Student: The target is an ArsR family transcriptional regulator, with this sequence: MRDVTIKVADEKDLEFMLGLETLGIKRTVACVITFLKDQNERSSRDIEVATGLRQPEVSIAMQTLRERGWLKEYEIKSSGKGRPLKIYALRATIDEIINYCEAEKSRESARISEAIQKLKDLSSA

The starting nanobody is: QVQLQESGGGLVQAGGSLRLSCAASGNISSKLVRGWYRQAPGKEREFVAAIFSDGFTYYADSVKGRFTISRDNAKNTVYLQMNSLKPEDTAVYYCASGGNDYWGQGTQVTVSS

Predicted structure:
């Protein structure tokens, strides 16, 4: 059973998330990106609630975004006690993320074409 | 260049009220969290209040029920209504956006007994 969806009652957000997955972005990361694209900055708890992802899944997704340089994060601390409020946002624009995915697919396509040509050359020698 | 400018500070007697304003210049996004911090003499800067782009608010325990943060997106301005002021509220108040990315110069609030 999974009651988790990025359900802002908008099928466009579901299509957006699935599109990111098609471009090779892991589902959990795509969920987080889709939620953050309209909110700019949100707490870690809000992300867990909205996506239905458990804390470890959110943490892994944030690490992926951080490694790609797509994550902005900071904390808001109350006076010396209590848990800080962690805030997350996309550092990259959606256009930048899509452009990155496009470039990755283009490089992959070029490598495949080179490999095919090399095989043809070797087999005809 | 994005800048934040605080105004509305001053001297007020305990129990009084002040309203601080923070206007953003430049292209600071209205989708960023906006907040107020304060720093009293000899103390570290501390969080006061924040408002998210969807209107959700978050307050330090020391100011809950007395301070109200609000925003006017048309003016790209954030306000801090401070009621029931105490001498302990004396500090320089700073407006901030996007965590540590954007800060104002600060406005002095002094609450006399």
């Amino acid at each position: 059973m999974r009651d988790v969806t990025i359900k802002v009652a908008d099928e466009k957000d579901l299509e957006f998330m699935l599109g990111l997955e098609t471009l090779g972005i892991k589902r959990t990361v795509a969920c987080v990106i889709t939620f953050l694209k309209d909110q700019n900055e949100r707490s870690s708890r809000d992300i867990e609630v909205a996506t239905g992802l458990r804390q470890p899944e959110v943490s892994i997704a944030m690490q992926t975004l951080r490694e790609r340089g797509w994550l902005k994060e900071y904390e808001i601390k109350s006076s010396g006690k209590g848990r800080p409020l962690k805030i997350y946002a996309l550092r990259a624009t959606i256009d930048e993320i899509i452009n990155y995915c496009e470039a990755e697919k283009s490089r992959e396509s070029a490598r495949i074409s080179e490999a095919i040509q090399k095989l043809k050359d070797l087999s005809s020698a | 260049q994005v800048q934040l400018q605080e105004s509305g500070g001053g001297l007020v007697q305990a129990g009084g009220s002040l309203r601080l304003s923070c206007a953003a210049s430049g292209n600071i996004s209205s989708k960023l969290v906006r907040g107020w911090y304060r720093q009293a003499p000899g103390k570290e800067r501390e969080f006061v209040a924040a408002i998210f782009s969807d209107g959700f608010t978050y307050y330090a325990d020391s100011v809950k029920g007395r301070f109200t943060i609000s925003r006017d997106n048309a003016k790209n301005t954030v306000y801090l209504q401070m009621n029931s002021l105490k001498p302990e509220d004396t500090a320089v108040y700073y407006c901030a956006s996007g965590g540590n990315d954007y800060w104002g110069q600060g406005t002095q609030v002094t609450v006399s007994s």

Tutor: All the structures here are computer models, and every effect on binding is predicted from them rather than measured.

Student: Numbering each chain sequentially, what does the first step, D54E+D101E, do?

Tutor: It gives a large predicted gain. In the binder's CDR2, Asp54 has no lasting contact, whereas the longer Glu54 forms a salt bridge with target Arg42, despite lying near the like-charged Asp46. In CDR3, Glu101 keeps the bridge that Asp101 makes to target Lys72. Binder Lys31 also gains contact with Gln39 and hydrogen bonds to the backbone of Asp38 and Glu41. Extra reach toward Arg42 is a plausible cause, but neither mutation is tested alone. This becomes the current lead.

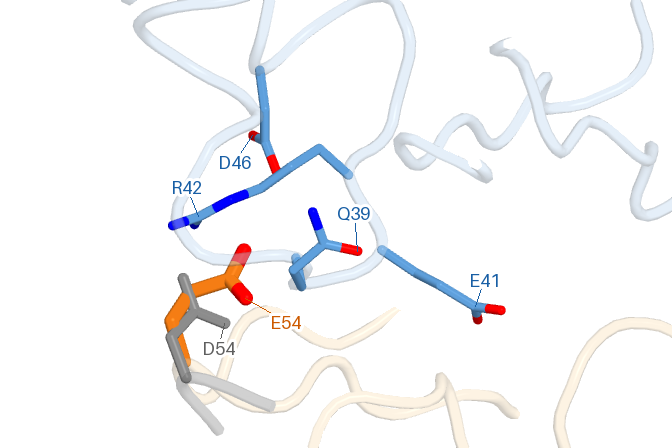
D54E near target Gln39, Glu41, Arg42 and Asp46, with the old side chain gray, the new one orange and target residues blue. Only one of the repeated predictions is pictured each time, with dashes for its possible hydrogen bonds; some don't hold up in repeat predictions, and the text doesn't count them.

Student: What about L32Y in CDR1?

Tutor: Computed binding is essentially unchanged. Leucine and tyrosine both rest against target Glu41, so the ring seems to fit without adding anything. Leu32 stays.

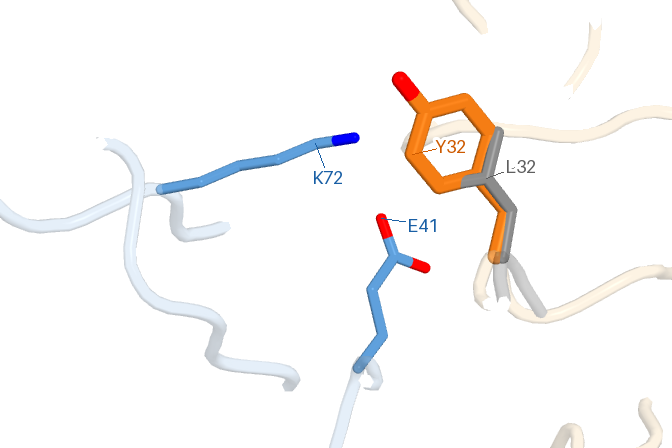
L32Y beside target Glu41 and Lys72.

Student: And L32Y+V33Y?

Tutor: That pair is expected to reduce affinity sharply. In the current lead, binder Val33 hydrogen-bonds through its backbone to target Glu41 and nestles against Glu41 and Ile87. The mutant has no reliable modelled placement. Since L32Y alone is neutral, suspicion falls on Tyr33, whose ring may be too large here.

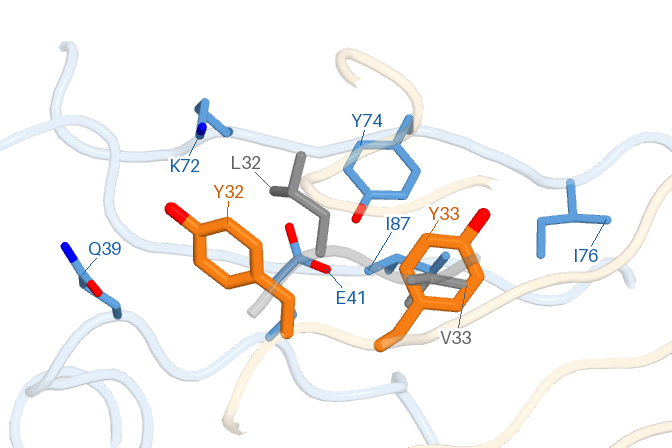
L32Y+V33Y, with target residues including Glu41, Tyr74 and Ile87.

Student: How does L32N fare?

Tutor: It is predicted to bind more tightly. Asn32 lies against target Glu41, just as Leu32 does. A small polar amide may suit that acidic neighbor better than a hydrocarbon, though no new contact explains the gain. The current lead now carries L32N along with D54E+D101E.

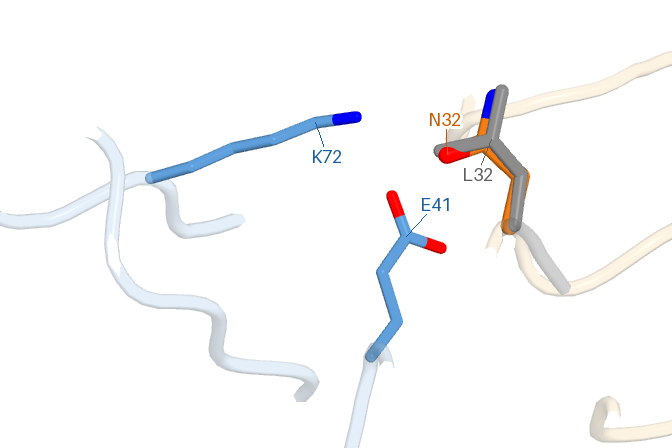
L32N beside target Glu41 and Lys72.

Student: What happens with E101Y?

Tutor: Computed binding goes down. Binder Glu101 pairs with the positive charge of target Lys72, while neutral Tyr101 finds no consistent partner. Losing the salt bridge is the likely cost, and the glutamate stays.

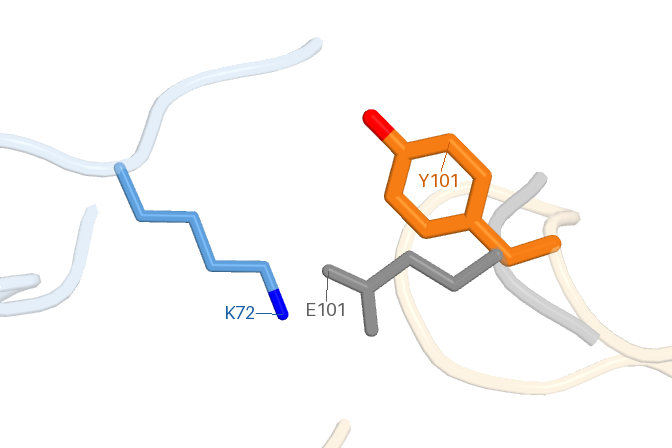
E101Y near target Lys72.

Student: And Y58W+G98R?

Tutor: The result is a large predicted loss. Tyr58 in CDR2 normally covers the hydrophobic Ile76 and Leu85 on the target's strands, while Gly98 in CDR3 just grazes target Glu41, Lys72 and Tyr74. The mutant cannot be placed with confidence. Both substitutions add bulk, and arginine brings a positive charge toward Lys72, so either could be responsible.

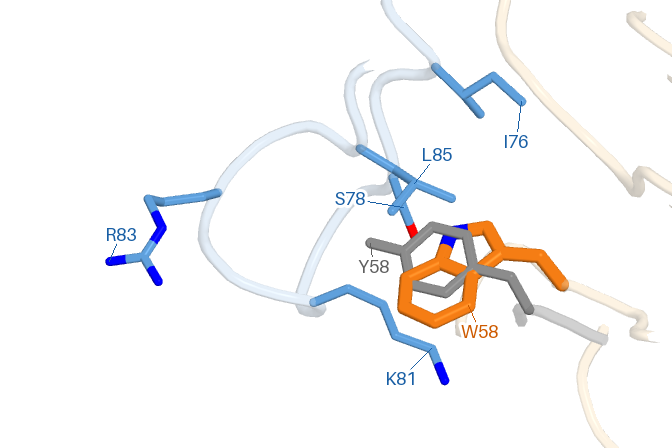
Y58W, with target residues including Ile76, Arg83 and Leu85.

Student: What does V33R+G98M do?

Tutor: It is predicted to bind far more weakly. Binder Val33 and Gly98 both sit by target Glu41, and with long side chains at both positions the model settles on no clear arrangement. Arginine might seem a natural partner for Glu41, but Val33 makes its hydrogen bond through the backbone, which needs a close approach. Crowding is plausible, from either mutation.

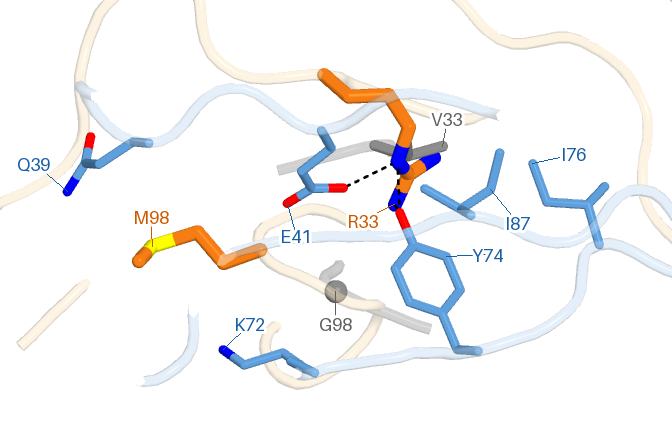
V33R+G98M, with target residues including Glu41, Lys72, Tyr74 and Ile87.

Student: How about E101W?

Tutor: This one is expected to reduce affinity. The salt bridge to target Lys72 disappears, and tryptophan makes no stable contact in its place. Rings can lie against lysine, but two aromatics now suggest that this position needs the negative charge.

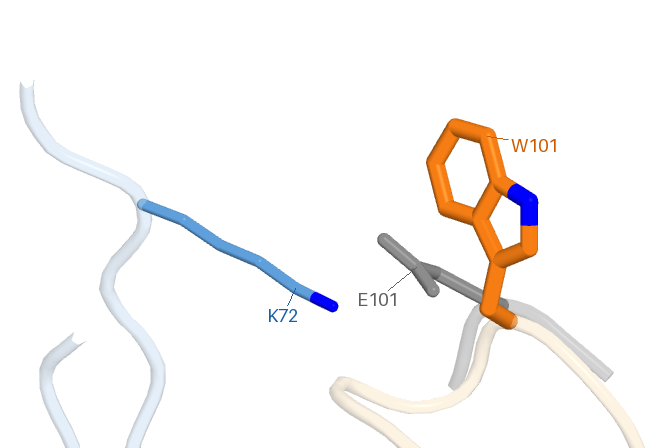
E101W near target Lys72.

Student: What comes of F52Y?

Tutor: Computed binding falls steeply. Phe52 in CDR2 is surrounded by target Glu41, Arg42, Ser43, Leu85 and Ile87. Tyrosine adds only a hydroxyl, yet the binding geometry becomes uncertain. The site may lack room for that group, or a hydrogen-bond partner to make up for the water it would shed.

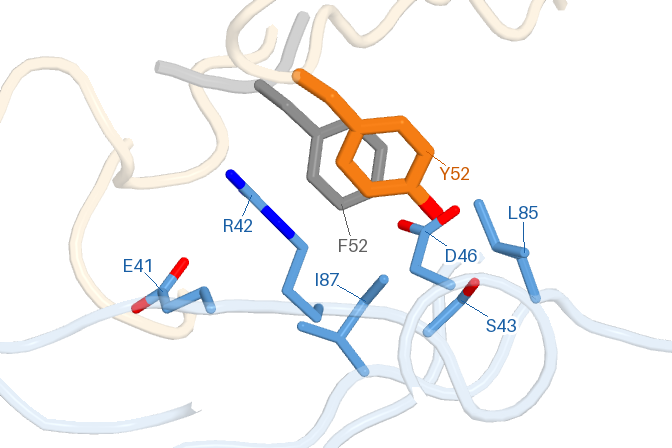
F52Y among target residues including Arg42, Ser43, Leu85 and Ile87.

Student: And V33Y+N100S?

Tutor: There is a large predicted loss, and no trustworthy model of the complex. Binder Val33 supplies a backbone hydrogen bond to target Glu41, whereas Asn100 in CDR3 has no regular contact to lose. Tyr33 is the likelier cause, given its earlier showing, although N100S is not tested separately.

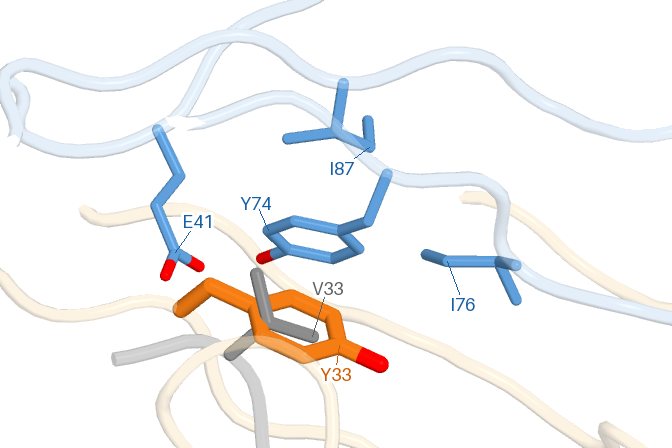
V33Y near target Glu41, Tyr74, Ile76 and Ile87.

Student: What is the effect of F56D?

Tutor: It is expected to reduce affinity greatly. Phe56 in CDR2 leans on Asp46, in a target helix. Aspartate replaces that contact with two negative charges close together, which probably repel. The disturbance also spreads: binder Phe52 loses touch with Glu41, and binder Ser53 loses its hydrogen bond to Asn40.

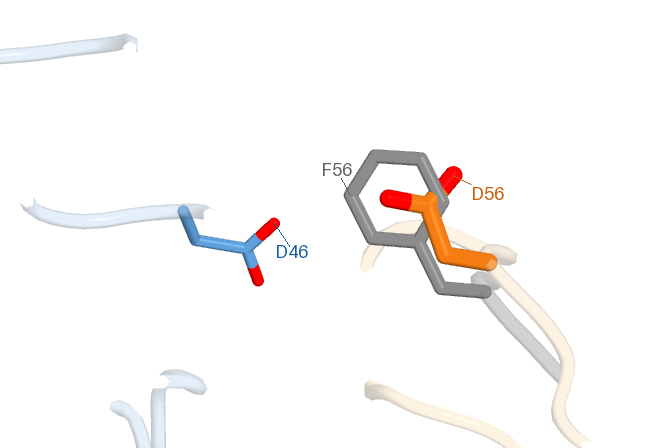
F56D beside target Asp46.

Student: What about F52L+G98A?

Tutor: The nanobody is predicted to bind much more weakly, and its position on the target is unresolved. Leucine is hydrophobic but may not fill the space Phe52 occupies between target Arg42, Leu85 and Ile87. Alanine adds a methyl where Gly98 skims the target. Either could matter.

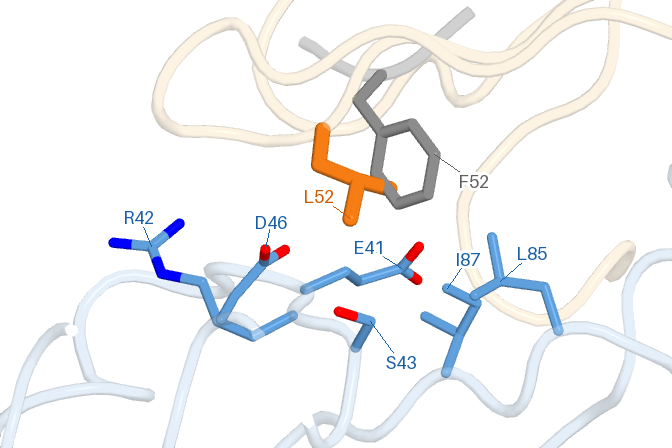
F52L among target residues including Arg42, Leu85 and Ile87.

Student: And F52H+E54L?

Tutor: Computed binding drops a long way, with no dependable complex to inspect. Histidine puts a smaller, more polar ring where Phe52 meets target Leu85 and Ile87. Leucine cannot reproduce the salt bridge from Glu54 to target Arg42. Both are chemically plausible costs, and this step cannot separate them.

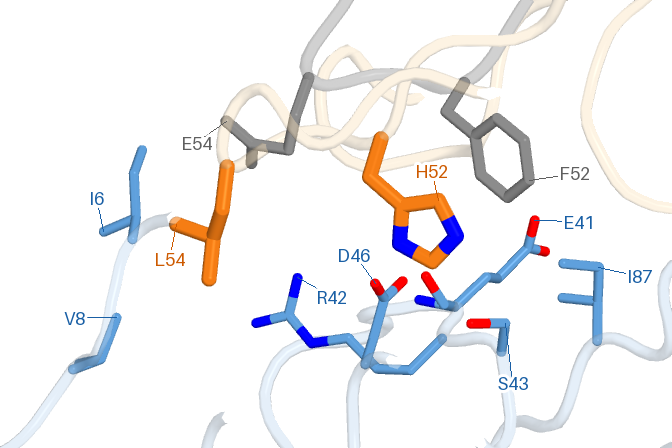
F52H+E54L, with target residues including Arg42, Asp46 and Ile87.

Student: How does V33L do?

Tutor: It brings a large predicted loss. With just one more carbon, the model no longer finds a convincing fit. Leucine has the same backbone groups for bonding to target Glu41, so side-chain shape is the likely issue. Valine is compact and favors an extended backbone, and either property may help hold that bond in place.

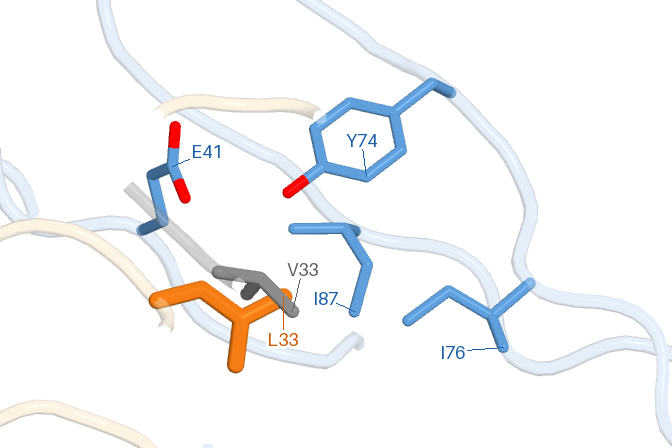
V33L near target Glu41, Tyr74, Ile76 and Ile87.

Student: What happens with F52L+G99F?

Tutor: Affinity is expected to fall markedly. Leu52 retains only target Ser43 and Ile87 from the phenylalanine's contacts. In CDR3, Gly99's backbone hydrogen bond to target Tyr74 gives way to a ring spread across Glu41, Lys72 through Tyr74, and Ile87 through Ala89.

Binder Asn32 and Asn100 gain hydrogen bonds to Glu41 and Tyr74, respectively, and Ser53 switches from Asn40 to Arg42. Meanwhile binder Lys31 leaves Gln39 and Tyr58 leaves Ile76. The new contacts apparently fail to repay the old ones, with the blame unresolved between the mutations.

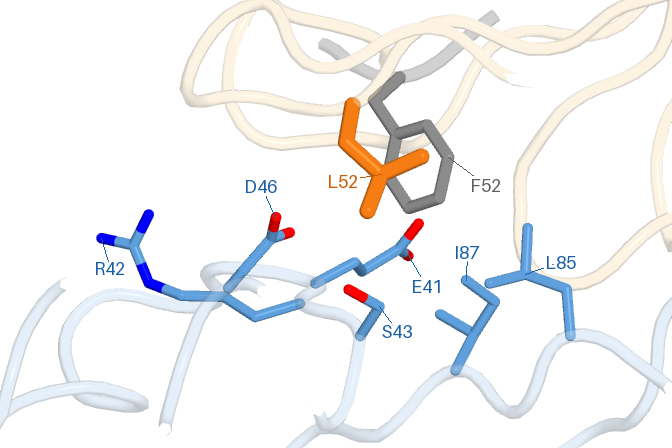
F52L, with target residues including Ser43, Leu85 and Ile87.

Student: And G99W by itself?

Tutor: Computed binding goes down sharply. Trp99 covers the same target patch as Phe99 and hydrogen-bonds to Glu41, but the backbone bond to Tyr74 is gone. So are binder Glu101's salt bridge to Lys72, framework Phe47's contact with Ser78, and Phe52's with Glu41. A large ring here seems to make room for itself by displacing other interactions.

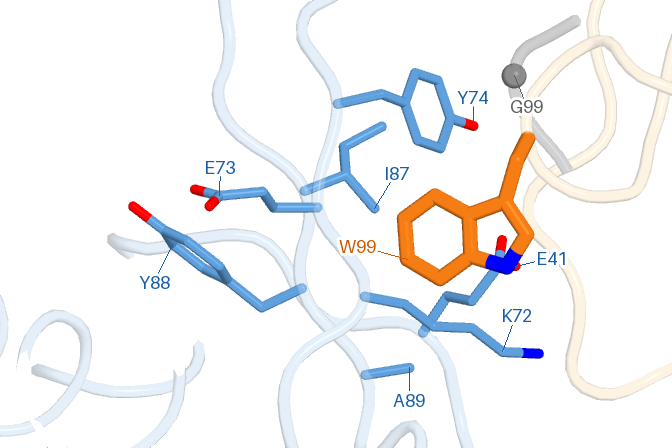
G99W, with target residues including Glu41, Lys72, Tyr74 and Ile87.

Student: What does V33N+G98D give?

Tutor: A large predicted loss, with the docking left uncertain. Asparagine is near valine in size but polar and differently shaped, which may unsettle the backbone bond to target Glu41. Aspartate at binder position 98 could meet Lys72, but also brings a negative charge toward Glu41. Their separate effects are unknown.

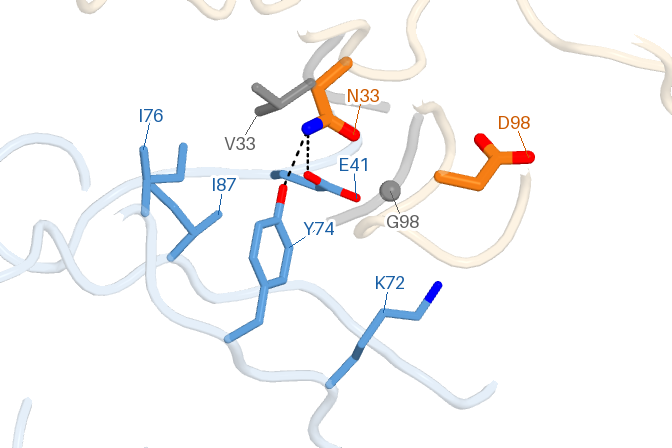
V33N+G98D, with target residues including Glu41, Lys72 and Ile87.

Student: How about N32T?

Tutor: It is predicted to bind far more weakly. Asn32 rests on target Glu41, while Thr32 only brushes Gln39 and Glu41. CDR1 rearranges: Ser29 takes over Lys31's hydrogen bond to the Asp38 backbone and its contact with Gln39, and Lys31 forms a salt bridge with Asp38 instead. Binder Phe52 also loses Glu41. Leucine, tyrosine and asparagine are all accommodated here, so threonine's branch next to the backbone may be what shifts the loop.

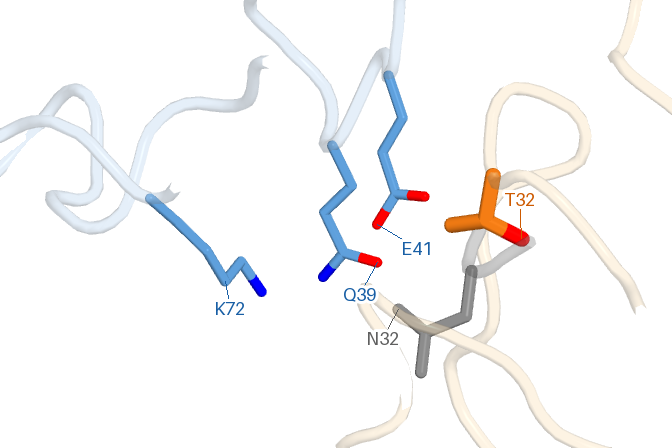
N32T near target Gln39, Glu41 and Lys72.

Student: And G98Y?

Tutor: Computed binding declines steeply. Despite its size, Tyr98 makes only glancing contact with target Glu41 and Lys72, and loses glycine's light touch on Tyr74. Binder Val33 and Gly99 gain interactions with Glu41, and Ser53 with Arg42. However, Lys31 loses its contact with Gln39 and its hydrogen bonds to Asp38 and Glu41. The ring may shift the nanobody enough to loosen CDR1.

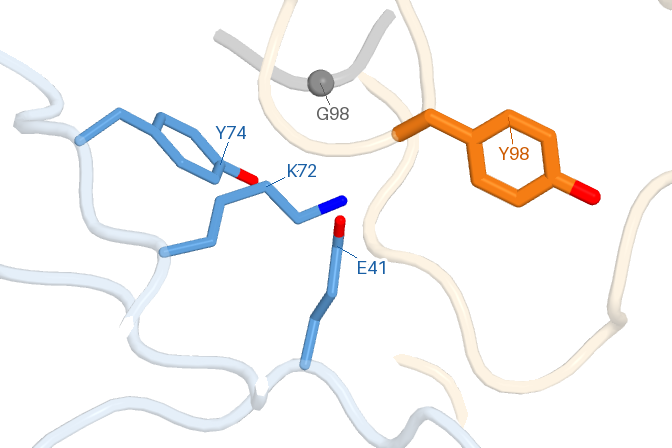
G98Y near target Glu41, Lys72 and Tyr74.

Student: Which design comes out best overall?

Tutor: The one carrying L32N+D54E+D101E. It is predicted to bind much more tightly than the start, although its modelled interface is only moderately certain. Its sequence is: QVQLQESGGGLVQAGGSLRLSCAASGNISSKNVRGWYRQAPGKEREFVAAIFSEGFTYYADSVKGRFTISRDNAKNTVYLQMNSLKPEDTAVYYCASGGNEYWGQGTQVTVSS

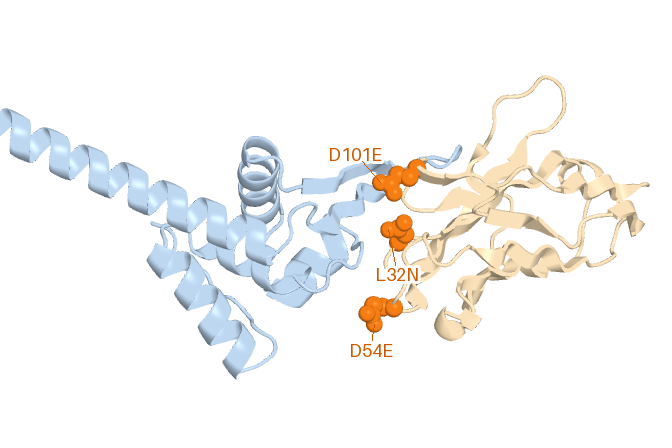
The whole final complex, with the target pale blue, the binder pale orange and the side chains that differ from the start as orange spheres.

Student: So what does this target want from a binder?

Tutor: The predictions favor a close fit of CDR1 along the target loop from Asp38 to Glu41. Binder Lys31 and Val33 supply hydrogen bonds there, largely through backbone atoms. Position 33 does best as compact valine, and position 32 as asparagine, ahead of leucine or tyrosine.

They favor phenylalanine at binder position 52, between that loop and target Leu85 and Ile87. Binder Phe47 and Tyr58 extend the hydrophobic cover over Ile76, while Phe56 offers an uncharged face to Asp46 and Ser53 bonds to Asn40. Glutamates at binder positions 54 and 101 meet target Arg42 and Lys72. Glycines at 98 and 99 appear to let CDR3 approach closely, with a backbone bond from Gly99 to Tyr74.

The predictions argue against threonine at binder position 32, larger residues at 33, a hydroxyl on the ring at 52, aspartate at 56, rings at 98 or 99, and trading the charge at 101 for an aromatic. In these models, added contact is not worth dislodging the hydrogen bonds and salt bridges already in place.